The site on this target, a DUF3168 domain-containing protein, posed a mixed chemical problem. An extended stretch of chain offered backbone hydrogen-bonding groups and nonpolar side chains, but acidic and basic residues surrounded it, so a binder had to cover the nonpolar surface while accommodating charges of both signs. Nothing was tested at the bench, and all structures and effects on binding came from computation.

Target sequence: MSDEQGIRAVADALYTMAERVMDAPTTLEIVPTAPAELPAAMVQMLPGDPVRKRYKNGDWVGVQRWALYLRVAVRDTEQRVGAVEVLQEATDRIEDAVPDLPAGCEFRGTAADGTPTMRDAAEDYETWQVTFSTEFKRTRERR

The starting design, a 64-residue minibinder: MEKRVIKKVKIYHVEPGDKPKKIGEYEFEVPVSESEDEIRLRVELMADSLAKVLLEKIEKARKQ

A model of the two together, with the target as the first chain:
């Protein structure tokens, strides 16, 4: 598995982990806008070279930054009032979870970079976010 | 503060003789300040996600 395929597979694993944690429908990189489809979650990979350390044998340590978004309908008071608490509970579960990383990746941990904050607000919805860093060690394919 | 460029995709179901019915609408953030490799990764993830939601909506429509 190439480094590009490995990074892609890490993104898919993080998405799958987040989908299991969230009770709301969860998508990767895209999010619904219609109030009838809310509440909804989205996982987004954040920019930055994931390689933190490279060993002489070709193994490397990576950190993938990513965000979890929760979008709620403005007209639904229960969704709005509960959004931060839902996202905080999901954060706690994510920090304790083990993603199904691809073969050759050793999971080392996920940490939130803070508490939930509002990302955006529009007439019909609000979006809240938490960002994470997931550390792993990738073993270079050898032959 | 970085500029964020947000685009939308709208999905319609169209049957002969009927008006198009919007069955989905999704937002995504355009990666405007990222490297070429990061842009390619994000675009590939976005495309796969759109394909997945489209297939789900098509399957749902076929069951009706």
């Amino acid at each position: 598995m190439s480094d590009e395929q490995g990074i892609r597979a890490v993104a898919d694993a993080l998405y799958t982990m987040a989908e299991r944690v969230m009770d709301a429908p969860t998508t990767l990189e895209i999010v619904p806008t219609a109030p009838a489809e809310l509440p909804a979650a989205m996982v987004q990979m954040l920019p930055g070279d994931p390689v933190r350390k490279r060993y002489k044998n070709g193994d490397w340590v990576g950190v993938q930054r990513w965000a979890l978004y929760l979008r709620v309908a403005v007209r639904d008071t229960e969704q709005r009032v509960g959004a931060v608490e839902v996202l905080q509970e999901a954060t706690d579960r994510i920090e304790d979870a083990v993603p199904d990383l691809p073969a050759g990746c050793e999971f080392r941990g996920t940490a939130a970079d803070g508490t939930p904050t509002m990302r955006d607000a529009a007439e019909d919805y609000e979006t809240w976010q938490v960002t994470f860093s997931t550390e792993f060690k990738r073993t270079r394919e050898r032959r | 503060m970085e500029k964020r460029v947000i685009k939308k995709v709208k999905i319609y179901h169209v049957e002969p003789g009927d008006k198009p019915k919007k069955i989905g609408e999704y937002e995504f953030e355009v990666p405007v300040s990222e490297s070429e490799d990061e842009i390619r990764l994000r675009v590939e993830l976005m495309a796969d996600s759109l394909a997945k939601v489209l297939l789900e909506k098509i399957e749902k429509a076929r069951k009706q």

The binder's second strand paired with target V31 and T33, while its helix lay across target R8, Y15 and L28 to I30. Each mutant was made from the running best, initially the starting design, and compared with it.

For G to S at position 24 with E to H at position 25, the predicted affinity declined. Binder S24 gained a hydrogen bond to target E37, and H25 kept the bonds to target T33. Binder E29, however, lost its hydrogen bond to target Q44 and came close to target D120, a like charge, which may have outweighed the gain.

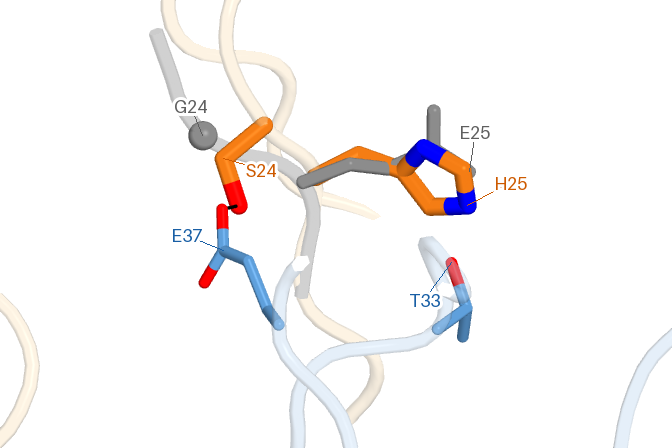
G to S at position 24 and E to H at position 25 near target T33 and E37, with old side chains gray, new ones orange and target residues blue. Dashes in these pictures mark polar contacts in a single prediction; the text counts only contacts that most of the models share.

The mutant with I to V at position 23 and E to P at position 34 was classed by prediction as strongly affinity-reducing. It could not be placed reliably on the target. Binder I23 had only grazed target E37, whereas E34 had rested against target P47, and proline may have distorted that binder loop.

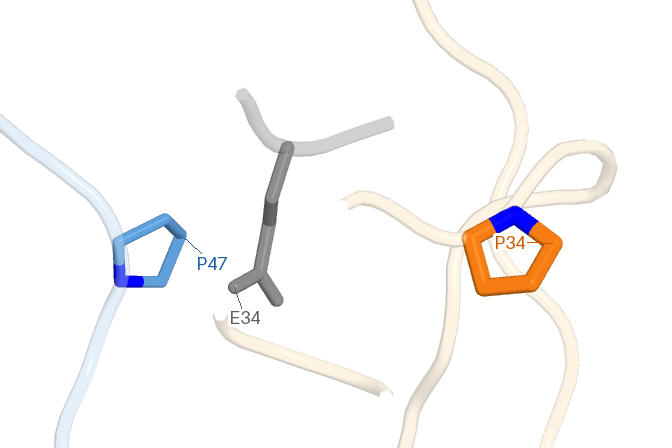
E to P at position 34 beside target P47, overlaid on the earlier pose.

Y to W at position 26, paired with K to V at position 52, greatly worsened predicted binding. No dependable complex emerged. Binder Y26 had covered target I30, V31 and P32, where the larger indole may not have fitted, and valine could not replace the hydrogen bond from binder K52 to target Y15.

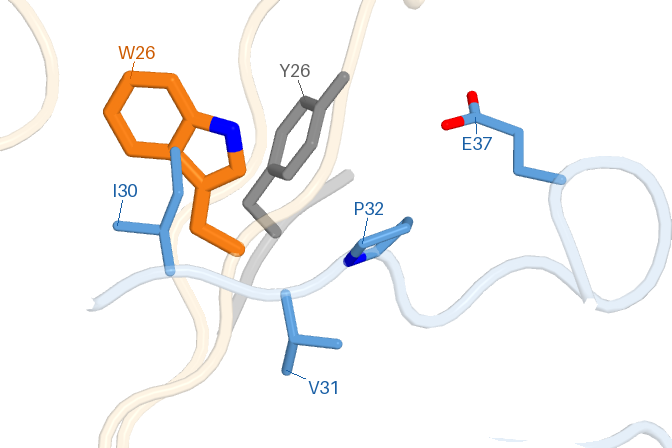
Y to W at position 26 near target I30, V31 and P32, overlaid on the earlier pose.

Once R to I at position 42 and K to V at position 52 were introduced, the modelled interaction weakened sharply. The binding mode became uncertain. Isoleucine could not reproduce the salt bridge from binder R42 to target E29, although the valine, shared with the preceding mutant, may also have been responsible.

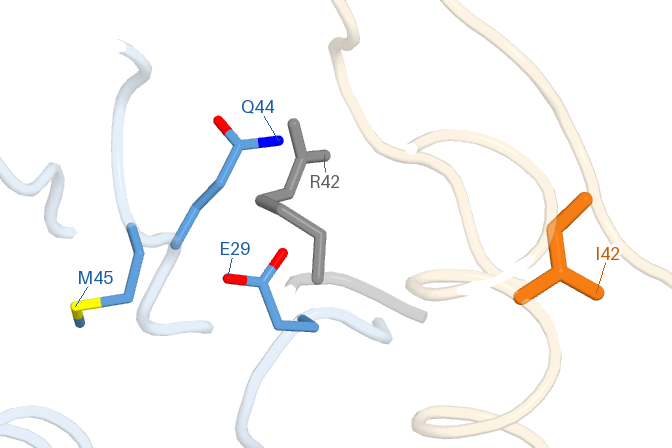
R to I at position 42 near target E29, Q44 and M45, overlaid on the earlier pose.

After R to M at position 4 and G to R at position 24, the binder was predicted to hold the target more loosely. Binder M4 traded an approach to the like-charged target R119 for packing on target P47, and R24 formed a salt bridge with target E37. These apparently favorable changes did not explain the decline, though both mutants replacing binder G24 had now lost ground.

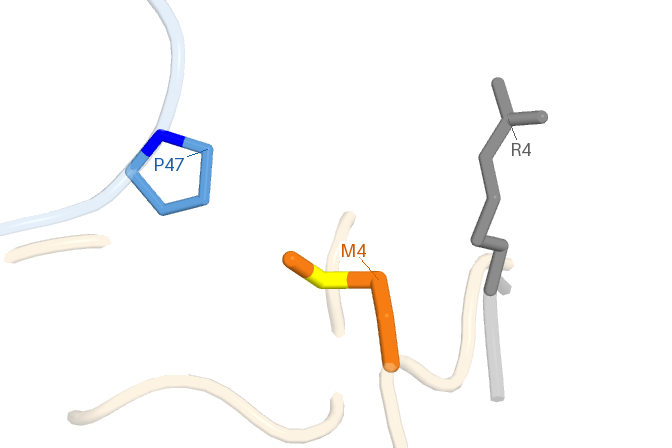
R to M at position 4 beside target P47, with the old binder overlaid on the new pose.

With R to L at position 40 and K to N at position 57, the computed affinity fell. Binder R40 had scarcely reached target E4, but K57 had formed a salt bridge with target E37. Neither replacement kept a lasting contact, making the lost charge pair the likelier cause.

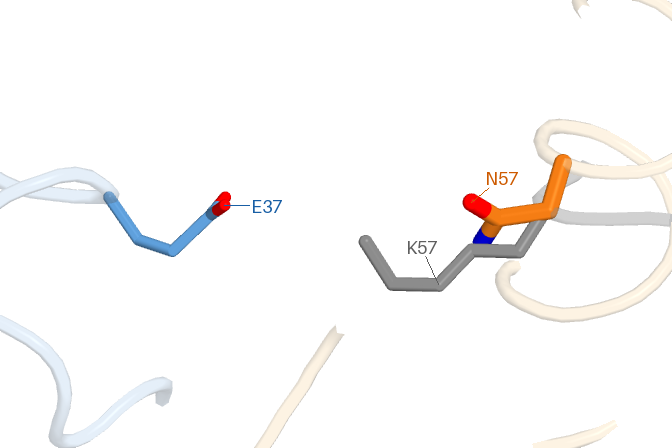
K to N at position 57 near target E37.

The mutant carrying E to P at position 25 and L to Q at position 45 was predicted to be severely affinity-reducing. Its placement was unreliable. Proline lacks an amide hydrogen and could have disrupted the binder's strand pairing with target T33, while glutamine put a polar group where binder L45 had packed against target R8, L28 and E29.

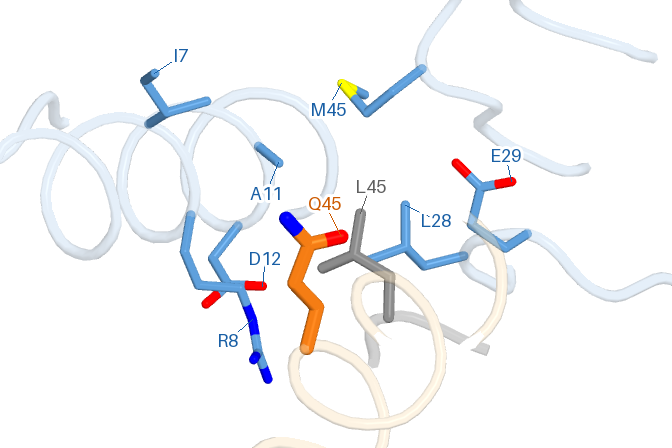
L to Q at position 45 near target R8, L28 and E29, overlaid on the earlier pose.

E to Y at position 25, together with K to P at position 57, made predicted binding far worse. No credible arrangement was found. Proline removed the binder's salt bridge to target E37 and probably disturbed the helix; the effect of tyrosine, at a position bonded to target T33, could not be separated from this.

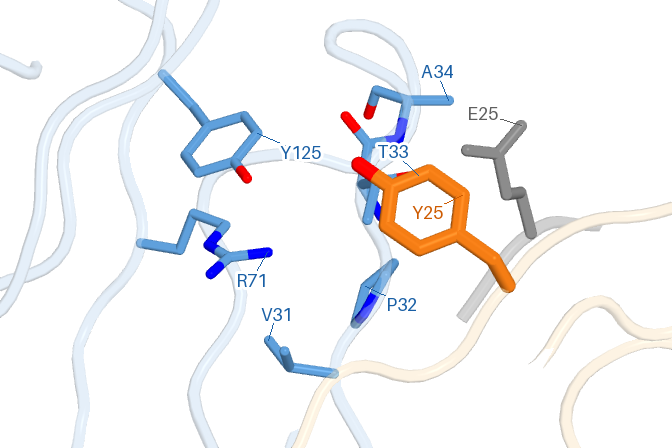
E to Y at position 25 near target P32, T33 and A34, overlaid on the earlier pose.

Once E to Q at position 38 and M to A at position 46 were in place, the modelled interaction strengthened, and this mutant became the running best. Both positions lost contact: binder Q38 gave up the hydrogen bond to the backbone of target G48, and A46 only brushed target E29 and I30. Elsewhere, binder F28 settled against target I30, P31 met target P47, and E25 added a backbone hydrogen bond to target T33. The strand may therefore have seated more closely.

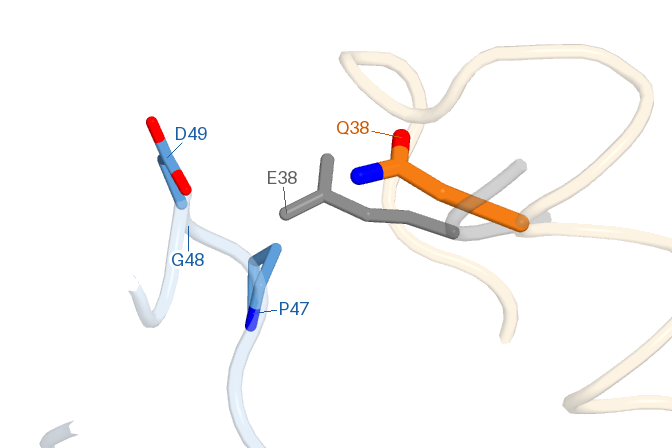
E to Q at position 38 near target P47, G48 and D49.

After L to F at position 41 and E to R at position 56, the binder was expected to hold on about as tightly as the running best, which was kept. Binder F41 added target E4 to the leucine's contacts with target I7 and R8, and R56 skimmed target Y15 and T27. Binder E25 lost a backbone hydrogen bond to target T33, possibly offsetting these additions.

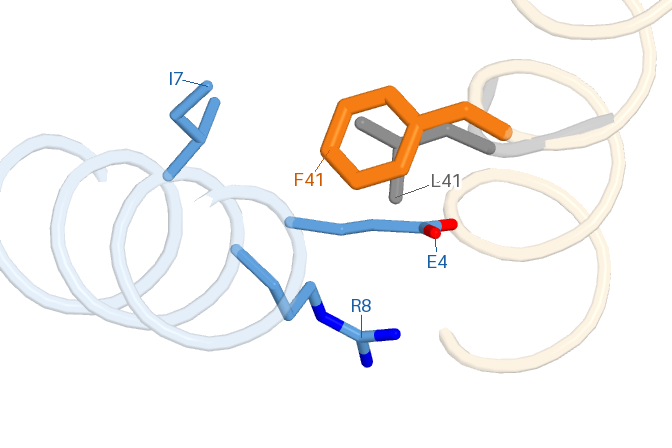
L to F at position 41 beside target E4, I7 and R8.

For R to Y at position 4 with E to S at position 44, the predicted affinity improved, and both substitutions were carried forward. Binder Y4 removed a positive charge near target R119 and lay lightly against the surface around target P47. Binder S44 exchanged a salt bridge with target R8 for a hydrogen bond and removed a negative charge near target E4. Relief of repulsion was a plausible explanation, although neither substitution was isolated, and the earlier mutant with an uncharged residue at position 4 had declined.

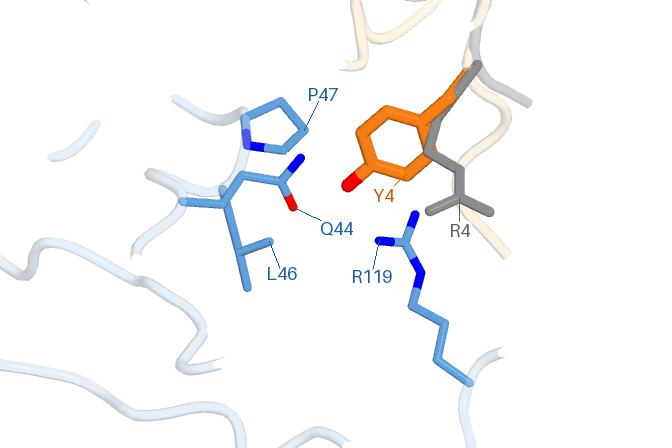
R to Y at position 4 near target Q44, L46, P47 and R119.

The mutant with I to V at position 6 and L to F at position 41 was classed as affinity-neutral in the prediction and was not retained. Binder position 6 stayed clear of the target. Binder F41 extended packing from target E4 to I7 and R8 without evident benefit.

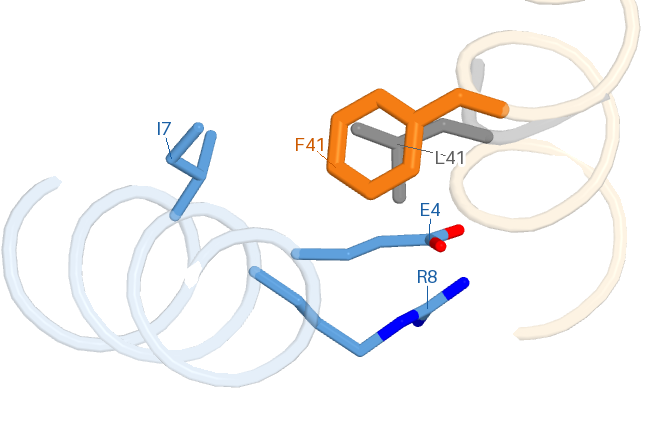
L to F at position 41 against target E4, I7 and R8.

I to V at position 39, combined with L to F at position 41, likewise left predicted binding alone, and the running best stood. Binder position 39 made no persistent contact, F41 covered the same target residues, and binder S44 lost its hydrogen bond to target R8. Across its pairings, phenylalanine appeared tolerated but no better than leucine.

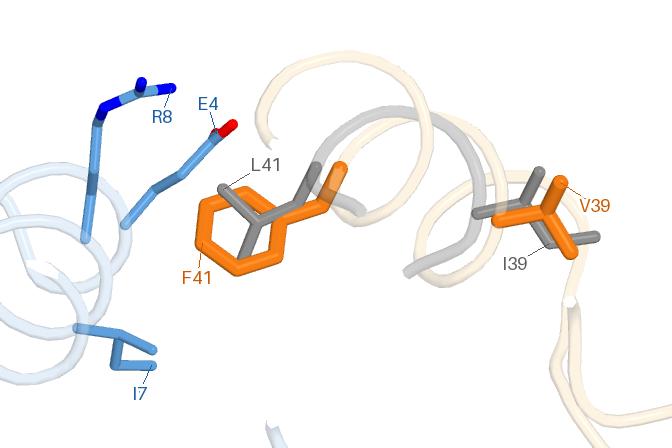
I to V at position 39 and L to F at position 41, with target E4, I7 and R8.

Once K to L at position 7 and V to I at position 9 were introduced, the computed interaction strengthened, giving a new running best. Neither position, both in the binder's first strand, had a stable target contact before or after. New packing appeared between binder F28 and target E29, binder L45 and target A11, and binder S49 and target L28, while L41 left target E4 and L45 left target E29. The effect was presumably indirect, perhaps through packing within the binder.

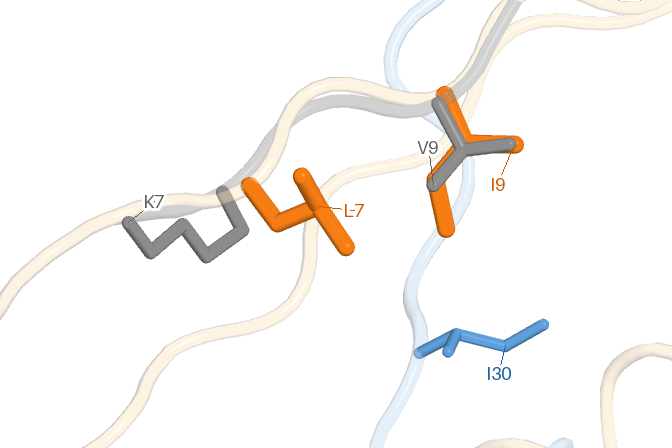
K to L at position 7 and V to I at position 9, with target I30.

After Y to F at position 26 and S to I at position 49, the binder was predicted to grip the target more loosely. Binder F26 still covered target I30 to P32 but lacked the hydroxyl that by this stage bonded to target E37. Binder I49 reached target Y15 and T27 but lost the serine's hydrogen bond to the backbone of target L28. Broader nonpolar contact apparently did not compensate for the missing hydroxyls.

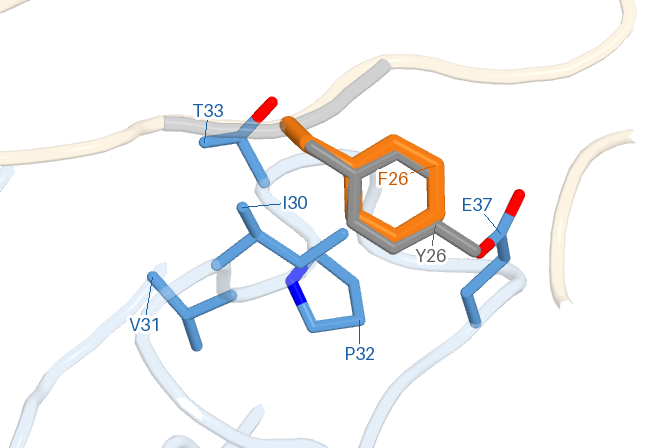
Y to F at position 26 near target I30, V31, P32 and E37.

With F to M at position 28 and R to E at position 42, the predicted affinity dropped steeply. Binder M28 hardly reached target E29 and I30, where the ring had packed. Binder E42 turned the salt bridge with target E29 into a like-charge encounter and lost the hydrogen bond to the backbone of target M45. Both mutants lacking R42 fared very poorly, consistent with a need for positive charge there.

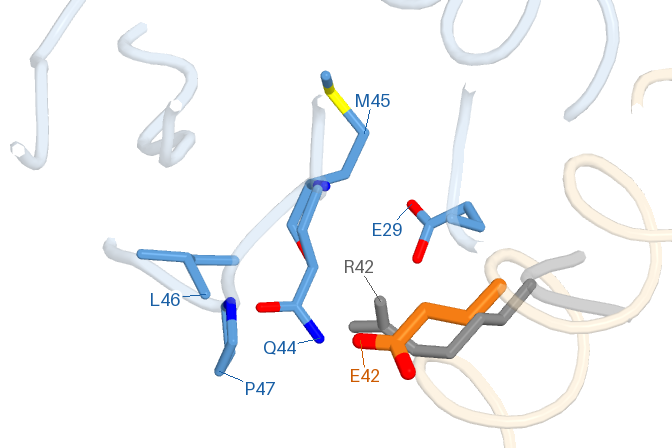
R to E at position 42 near target E29, Q44 and M45.

The mutant bearing Y to R at position 26 and L to F at position 45 was computed to be strongly affinity-reducing. Binder R26 kept the packing on target I30 to P32 and formed a salt bridge with target E37, and F45 additionally reached target E29 and M45. Binder E29 lost its hydrogen bond to target Q44, but the contacts did not account for so large a decline.

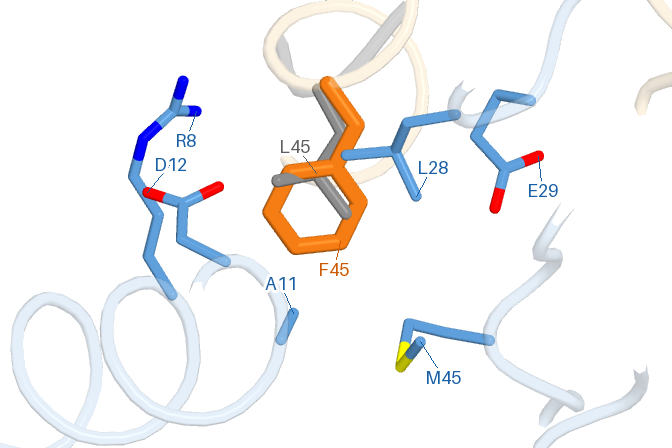
L to F at position 45 near target R8, A11, L28, E29 and M45.

Y to Q at position 26, with K to H at position 57, greatly worsened predicted binding. The complex could not be modelled with confidence. Glutamine removed the binder's aromatic cover over target I30 to P32, and histidine, shorter than lysine and mostly neutral, was unlikely to preserve the salt bridge with target E37.

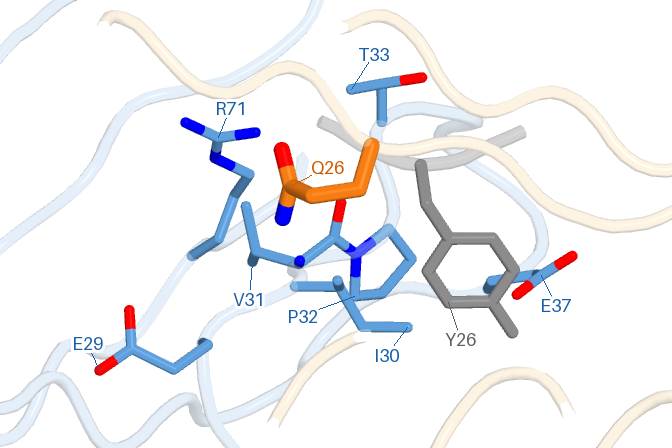
Y to Q at position 26 near target I30, V31, P32 and E37, overlaid on the earlier pose.

The best design overall carried Y4, L7, I9, Q38, S44 and A46. It had a confidently modelled interface and was predicted to bind far better than the start.

Final sequence: MEKYVILKIKIYHVEPGDKPKKIGEYEFEVPVSESEDQIRLRVSLAADSLAKVLLEKIEKARKQ

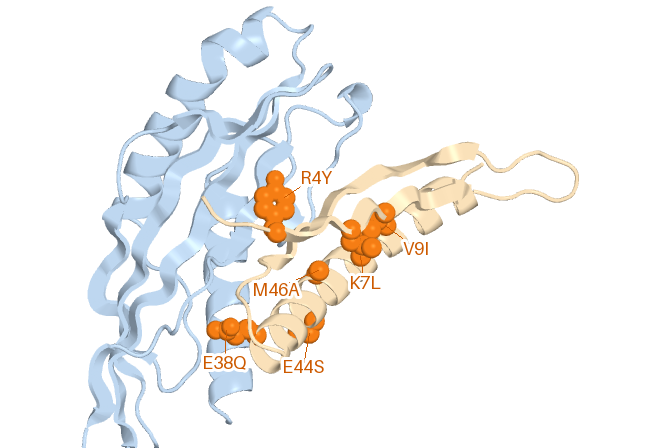
The whole final complex, with the target pale blue, the binder pale orange and side chains that differ from the start as orange spheres.

The predictions favored a binder strand paired through positions 25 and 27 with target T33 and V31, with F28 against target I30 and tyrosine at position 26 covering target I30 to P32 and bonding to target E37. On the binder helix, they favored leucine at position 45 against target R8, A11 and L28, and serine at position 49 bonding to the target backbone. Complementary charges surrounded this center: binder R42, K52 and K57 faced target E29, E19 and E37, while binder E27, E29 and D48 faced target R71, R119 and R8. The best design also had uncharged residues at positions 4, 38 and 44, alanine at 46 and nonpolar residues at 7 and 9. Because substitutions came in pairs, individual assignments remained inferences. The predictions disfavored mutants that introduced proline, brought like charges together, or replaced binder G24, E25, Y26, R42, L45, K52 or K57, and they gave no reward for extra bulk at position 41.